# Swapping side chains on a minibinder for Hsp15

The target is ribosome-associated heat shock protein Hsp15.

Target sequence: MRLDKFLWFTRLTKTRTLAQALAAEGHLRIDGRAVDRAHAEVRVGQVLSFPLHGRVRVLRVLALPARRGSAPEAQACYDDLAPPPQAANVSQQAASD

Starting binder: QIKYFSSFEEFSKEVKKVMRKKYGLSEKEEILLDAFLSHYWFFIKKNGGIVDFDKVISGAYNFIKNGIFDEKFFSQ

A model of the two together, with the target as the first chain:
């Protein structure tokens, strides 16, 4: 499955344009290899890692979605492995970095 | 303590050897370490392959256990 579609269909990005930009910037890695192309292939069992919204996401791919589904459908497609940053007080958690 | 690595494979192997010996790693922690190392390597390459190895080890521990990662390593 294309990387940009995976990011968009799983709601990791709000728009397809952001998914394409994220995939093309060279900050995303698949199984530790940097990708710089939006059409890079994603397969079940691979690990994606990338910075997003002030944290590092580390995801194992569990399924490849056929469409941009609901949030529960999207979350079922991956296992979010990274521990959340310390349970900070609300102001630090809610504020930008 | 300052080390030079010419490749990611060399860097990754050395860090994993130390992390496994010093802390022991679960399967999930191995995956997190792989992710940490691959993103950290980007910084090392920008720095000519030279890194403070002790900082790598402490940084890996903090990421695996507490989700803490210095965002400097992700910015261009």
């Amino acid at each position: 499955m294309r990387l940009d579609k995976f990011l968009w269909f799983t709601r990791l990005t709000k728009t397809r344009t952001l998914a394409q930009a994220l995939a093309a910037e060279g900050h995303l890695r698949i199984d530790g290899r940097a990708v710089d192309r939006a059409h890079a292939e994603v397969r079940v069992g691979q690990v994606l890692s990338f910075p997003l919204h002030g944290r590092v996401r580390v995801l194992r791919v569990l399924a490849l979605p056929a469409r941009r589904g609901s949030a529960p459908e999207a979350q079922a497609c991956y296992d979010d492995l990274a521990p959340p940053p310390q349970a900070a007080n609300v102001s630090q958690q809610a504020a930008s970095d | 303590q300052i080390k030079y690595f010419s490749s990611f494979e060399e860097f990754s192997k050395e860090v994993k050897k130390v992390m496994r010996k010093k802390y022991g790693l679960s399967e999930k922690e191995e995956i997190l370490l792989d992710a940490f190392l691959s993103h950290y390597w980007f910084f090392i390459k920008k720095n000519g392959g030279i890194v403070d190895f002790d900082k790598v080890i402490s940084g890996a521990y903090n990421f695996i256990k507490n989700g803490i990662f210095d965002e400097k390593f992700f910015s261009q």

All structures and outcomes here are computed predictions, untested by experiment.

## Design 1: Tyr61 to Arg

Modelled with the target, the Tyr61 to Arg variant seems a stronger binder. Neither side chain at this spot on binder helix 3 keeps hold of the target, so contacts do not explain the gain. This becomes the working design.

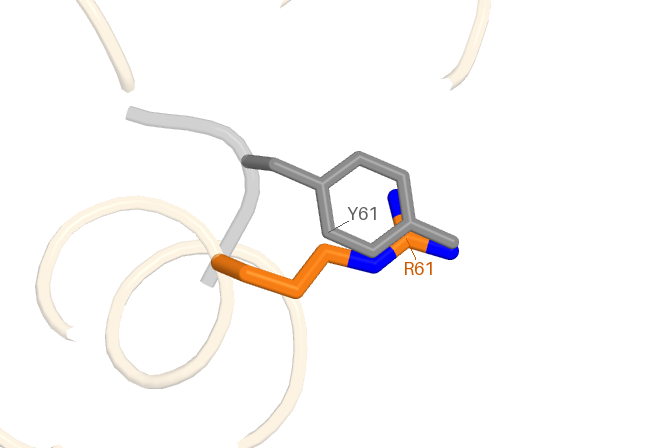
Tyr61 to Arg, with the old side chain gray and the new orange; target residues, blue in close-ups, are too distant to appear. Each close-up shows one of several predicted models, with close polar atoms joined by dashes; a bond that most other predictions lack is treated as absent in the text.

## Design 2: Ser38 to Asp, Val56 to Leu

These swaps are predicted to enhance affinity, and both are kept. On binder helix 2, Ser38 lies against target Arg29 and makes a backbone hydrogen bond to it; Asp keeps only the packing. Its negative charge plausibly suits the arginine, but the helix 3 swap at binder position 56, though away from the interface, may also contribute.

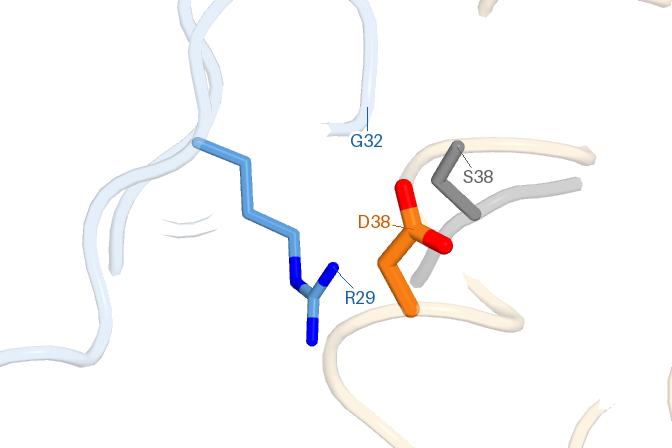
Ser38 to Asp, beside target Arg29 and Gly32.

## Design 3: Leu32 to Trp, Phe42 to Asn

Carrying this pair, the binder is predicted to bind far more weakly than the working design. On helix 2, Leu32 nestles against target Val58, Leu81 and Ala82, while Phe42 meets target His27. The variant cannot be reliably placed on the target. Tryptophan may crowd the hydrophobic patch, or losing the ring at 42 may hurt.

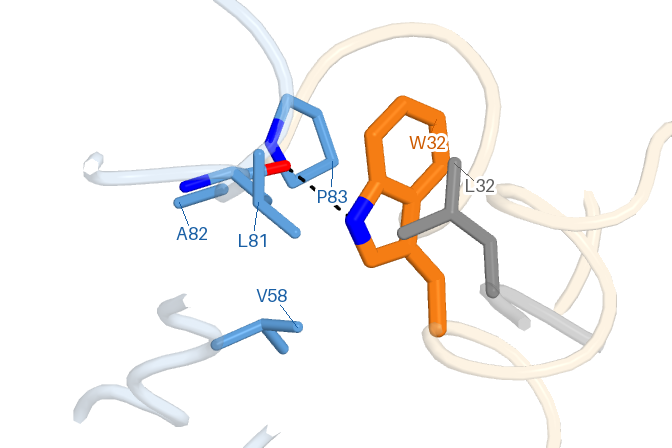
Leu32 to Trp, with target Val58, Leu81, Ala82 and Pro83.

## Design 4: Ile31 to Glu, His39 to Met, Ile64 to Leu, Lys65 to Ser

Predicted affinity falls sharply with these swaps. On helix 2, Ile31 covers target Val47 and Leu81, and His39 hydrogen-bonds to target Ser49; on helix 3, Ile64 and Lys65 only graze target Pro83. No trustworthy complex emerges, perhaps because glutamate brings charge to a greasy surface and methionine cannot replace histidine's bond.

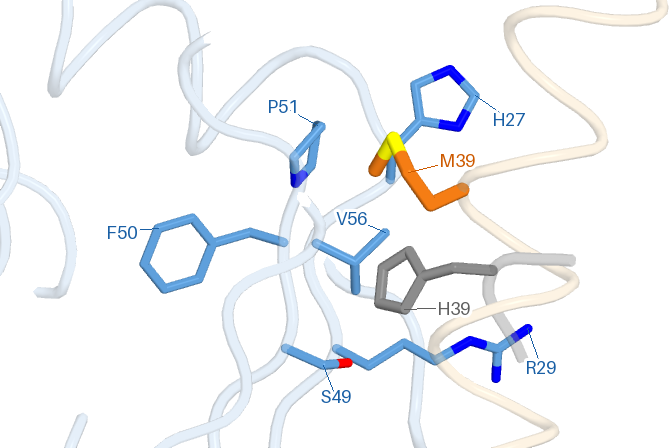
His39 to Met, with target His27, Arg29, Ser49 and Val56.

## Design 5: Leu32 to Phe, Phe73 to Pro

In this double mutant, modelled binding is greatly diminished, and the binder's placement is uncertain. Phenylalanine may be too bulky for leucine's seat on target Val58, Leu81 and Ala82. Binder Phe73 has no lasting target contact here, but proline could distort its loop.

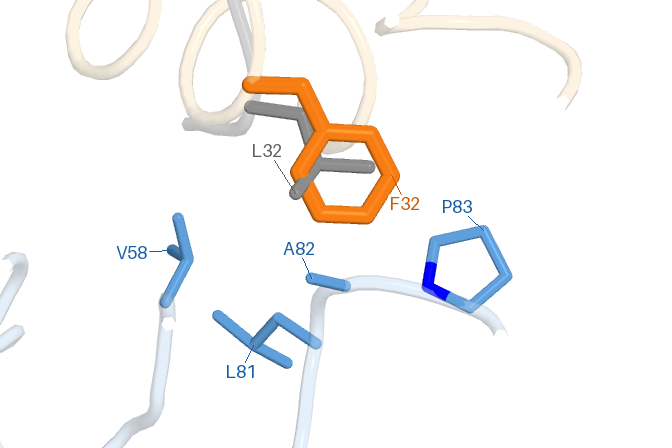
Leu32 to Phe, with target Val58, Leu81, Ala82 and Pro83.

## Design 6: Ser26 to Asn

As modelled, the Ser26 to Asn variant binds about as well as the working design. Neither small polar residue engages the target from this binder loop, and the swap is not adopted.

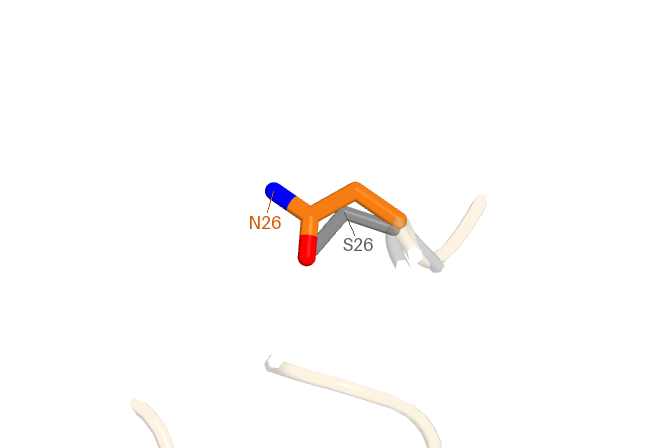
Ser26 to Asn, with no target residue near enough to draw.

## Design 7: Phe69 to His

Phe69 to His is predicted to lower affinity, so phenylalanine stays. From a binder loop it rests on target Val56, whereas histidine lies against target Arg55. The more polar ring probably gives up a useful hydrophobic contact.

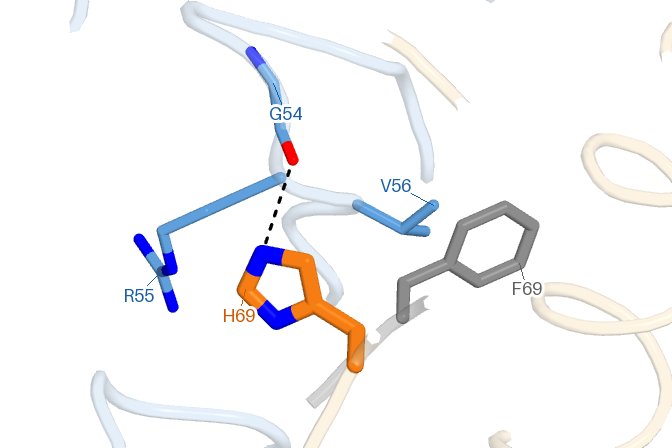
Phe69 to His, near target Gly54, Arg55 and Val56.

## Design 8: Ile31 to Leu, Leu32 to Ser

With these swaps, computed binding is severely impaired. The original helix 2 neighbours cover target Val47, Val58, Leu81 and Ala82; the variant finds no dependable position. Small, polar serine would leave that patch poorly covered, though altered branching at 31 may matter too.

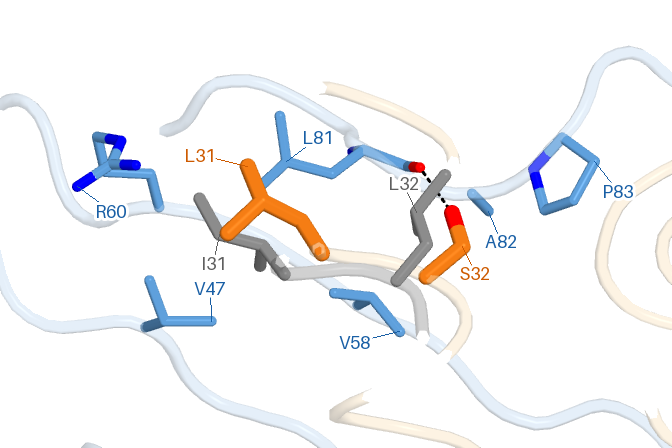
Ile31 to Leu and Leu32 to Ser, facing target Val47, Val58, Leu81 and Ala82.

## Design 9: Val15 to Thr, Asp70 to Thr

Predicted affinity rises far above the working design's, and both swaps are carried forward. Neither position 15 in helix 1 nor position 70 in a loop holds the target, before or after. Elsewhere, binder His39 gains a hydrogen bond to the backbone of target His27, and binder Phe73 settles onto target His27 and Pro51. The benefit looks indirect, perhaps through a rearranged loop, and cannot be assigned to either swap.

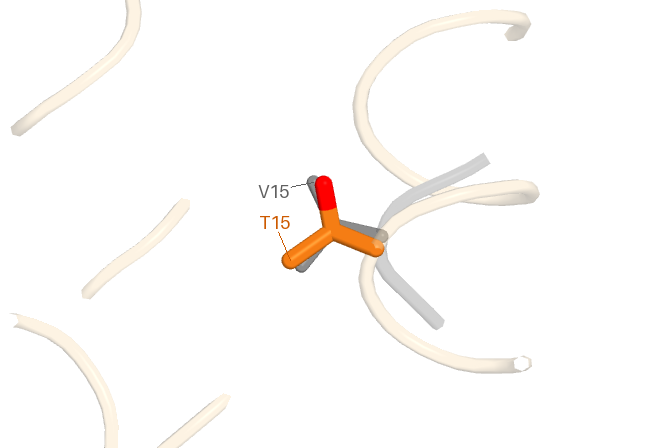
Val15 to Thr, with no target residue within drawing range.

## Design 10: Phe63 to Ala, Ser75 to Lys

This mutant's predicted binding is much diminished. Phe63 reaches from helix 3 onto target Val56 and Val58, while loop residue Ser75 merely brushes target Glu25. The new complex is unreliable, but removing a large ring from those valines is the likelier cause.

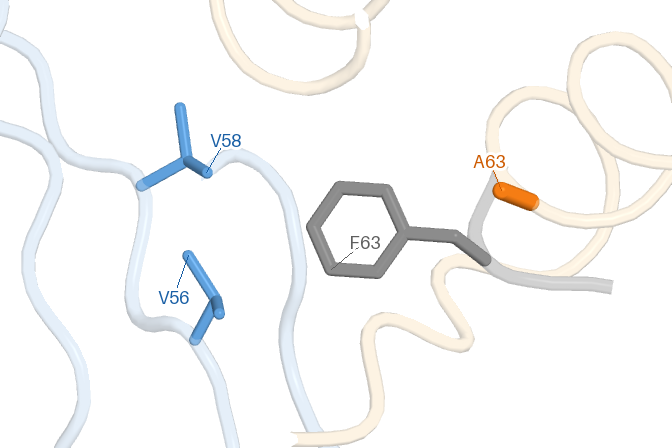
Phe63 to Ala, opposite target Val56 and Val58.

## Design 11: Leu32 to Tyr, Phe42 to Tyr, Phe63 to Ser, Asn66 to Asp

This variant is modelled as a far weaker binder, with no clear placement. Binder Leu32 and Phe63 both lean on target Val58, where hydroxyl groups would probably be costly to bury. The swaps at 42, against target His27, and 66, skimming target Pro83 to Pro85, may add to the loss.

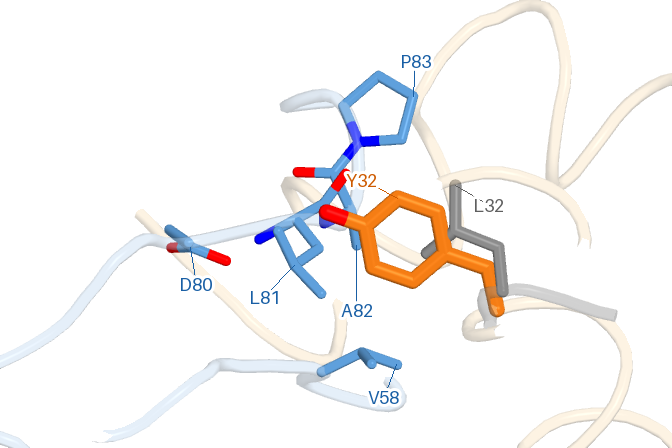
Leu32 to Tyr, overlaid on the earlier design's pose, with target Val58, Leu81 and Ala82.

## Design 12: His39 to Val, Lys72 to Tyr

The pair is predicted to lower affinity steeply. Binder His39 hydrogen-bonds to target Ser49 and the backbone of target His27, while loop residue Lys72 has no stable target partner. The variant's contacts are uncertain, but valine's short, nonpolar side chain cannot make those bonds, which may explain the drop.

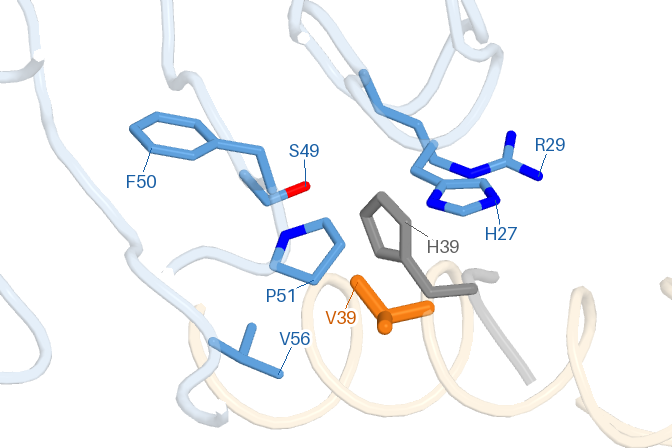
His39 to Val, with target His27, Arg29, Ser49 and Val56.

## Design 13: Leu32 to Val, Phe63 to Arg

Carrying these swaps, the binder is badly impaired in predicted binding and has no convincing fit. Valine may fall short of target Val58, Leu81 and Ala82, and arginine puts a charge where phenylalanine covered target Val56 and Val58.

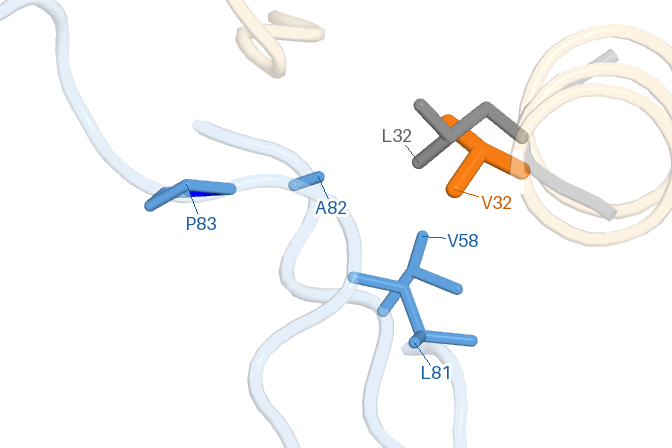
Leu32 to Val, with target Val58, Leu81, Ala82 and Pro83.

## Design 14: Tyr4 to Lys, Ser26 to Asn, Asp54 to Asn, Lys65 to Phe

Predicted affinity improves, and all four swaps join the working design. Binder positions 4 (strand 1), 26 (loop) and 54 (helix 3) stay off the interface, and Phe65 grazes target Pro83 as lysine did. Binder His39 even loses its bond to the backbone of target His27, so contacts leave the gain unexplained. Ser26 to Asn was neutral alone, which points tentatively to the others.

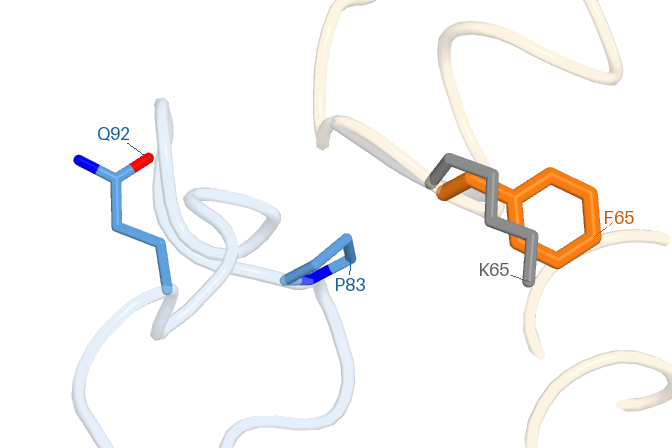
Lys65 to Phe, near target Pro83 and Gln92.

## Design 15: Phe73 to Leu

With Phe73 to Leu, expected binding is greatly diminished. The loop phenylalanine lies against target His27 and Pro51, and leucine holds neither. Binder His39 picks up target Phe50, evidently without compensating. This lone swap suggests that hydrophobicity is not enough here: a broad aromatic face probably suits those histidine and proline rings.

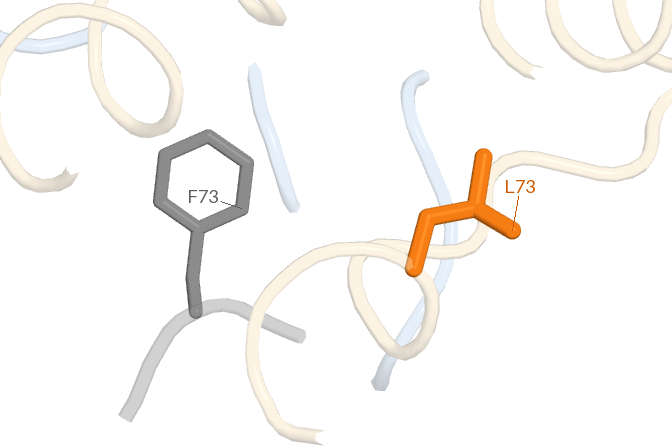
Phe73 to Leu, with the old binder overlaid on the new pose and no target residue close enough to draw.

## Design 16: Phe42 to Leu, Phe65 to Glu

In the model, this variant seems a much weaker binder. Leu42 still meets target His27, Glu65 still brushes target Pro83, and binder His39 gains target Phe50. However, binder Phe73 leaves target His27 and Pro51. The ring at 42 may help support that cluster, though the new charge at 65 could also be responsible.

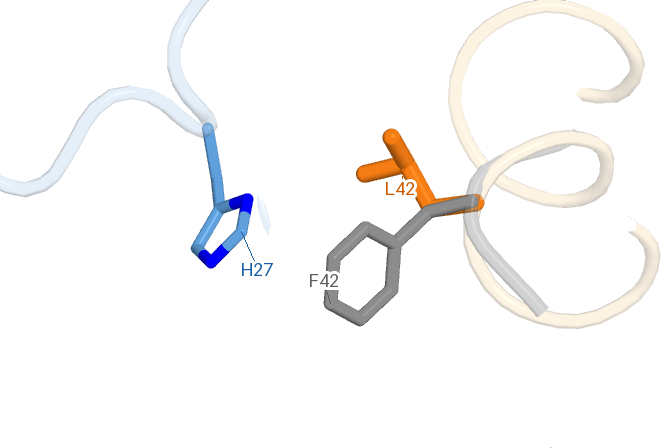
Phe42 to Leu, beside target His27.

## Design 17: Leu32 to Phe, Phe42 to Glu, Arg61 to Lys, Phe65 to Lys

This set is computed to be strongly affinity-lowering, and yields no reliable complex. Binder positions 61 and 65 have little or no target contact, so suspicion falls on extra bulk against target Val58 and Leu81 and on the ring lost beside target His27.

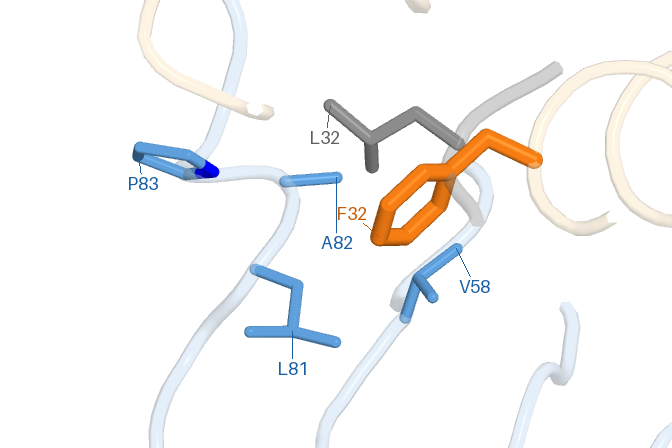
Leu32 to Phe, facing target Val58, Leu81, Ala82 and Pro83.

## Design 18: Ile31 to Val, Asn66 to Gly

With this pair, predicted binding is heavily impaired. Val31 still reaches target Val47 and Leu81, but Gly66 loses the light contact with target Pro83 to Pro85. The binder shifts, and its Phe73 comes off target His27 and Pro51. A shorter side chain at 31 or a helix-loosening glycine could each unsettle the fit.

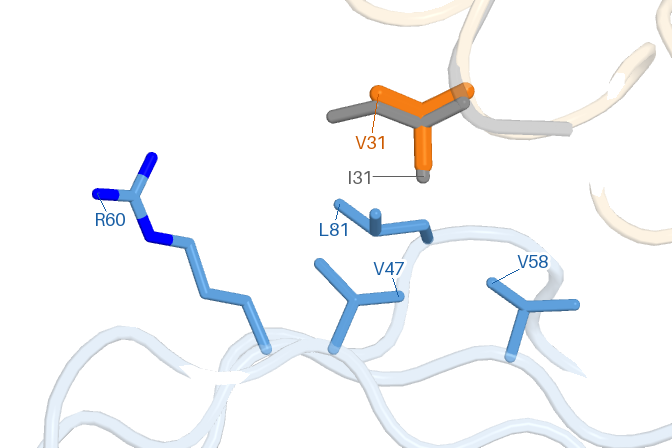
Ile31 to Val, with target Val47, Val58, Arg60 and Leu81.

## Design 19: His39 to Gln, Ile64 to Met

Modelled affinity drops far below the working design's. Gln39 keeps target Val56 and bonds to the backbone of target His27, but gives up target Arg29 and the hydrogen bond to target Ser49. Met64 grazes target Pro83 as before, while binder Phe73 again loses its partners. Glutamine seems a poor stand-in for histidine, although it is not tested alone.

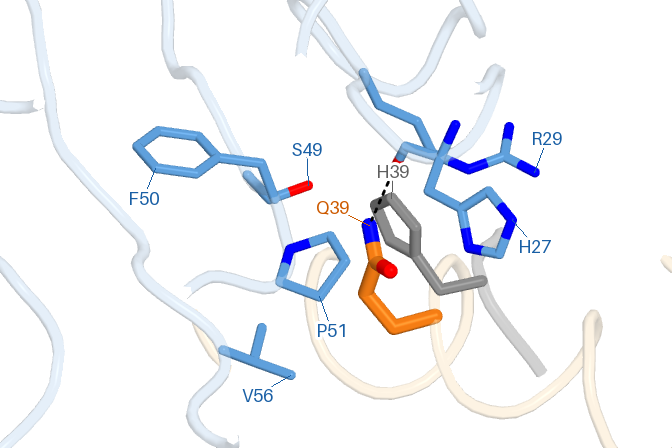
His39 to Gln, with target His27, Arg29, Ser49 and Val56.

## The final design

Design 14 is the best overall, predicted to bind far better than the start, with a confidently modelled interface. It carries Tyr4 to Lys, Val15 to Thr, Ser26 to Asn, Ser38 to Asp, Asp54 to Asn, Val56 to Leu, Tyr61 to Arg, Lys65 to Phe and Asp70 to Thr.

Final binder: QIKKFSSFEEFSKETKKVMRKKYGLNEKEEILLDAFLDHYWFFIKKNGGIVDFNKLISGARNFIFNGIFTEKFFSQ

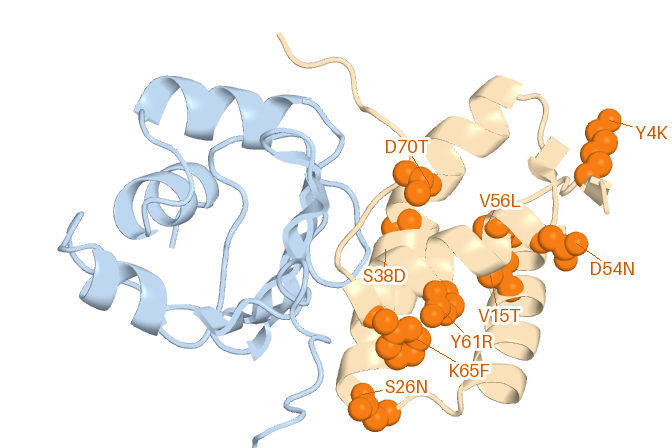
The final complex, with the target pale blue, the binder pale orange and side chains changed from the start as orange spheres.

## What Hsp15 wants from a binder

The predictions favor hydrophobic cover for the target's strand residues Val47, Val56 and Val58 and its loop residues Leu81 and Ala82. Binder Ile31, Leu32, Ala35, Phe63 and Phe69 supply it, with Lys28 also lying against target Leu81. Leucine looks the best fit at 32: larger, smaller and polar replacements all fare badly, though always alongside other swaps.

Beside this patch, they favor binder His39 hydrogen-bonding to target Ser49, and Asp38, which forms a salt bridge with target Arg29 in the final model. They also favor phenylalanine at binder positions 42 and 73, against target His27 and, for 73, Pro51. Lone swaps give the clearest support for keeping Phe69 and Phe73.

The models argue against adding polarity to the hydrophobic face, trimming its rings or replacing His39. Most retained swaps lie outside the interface, so the predictions favor preserving this core while varying the scaffold around it.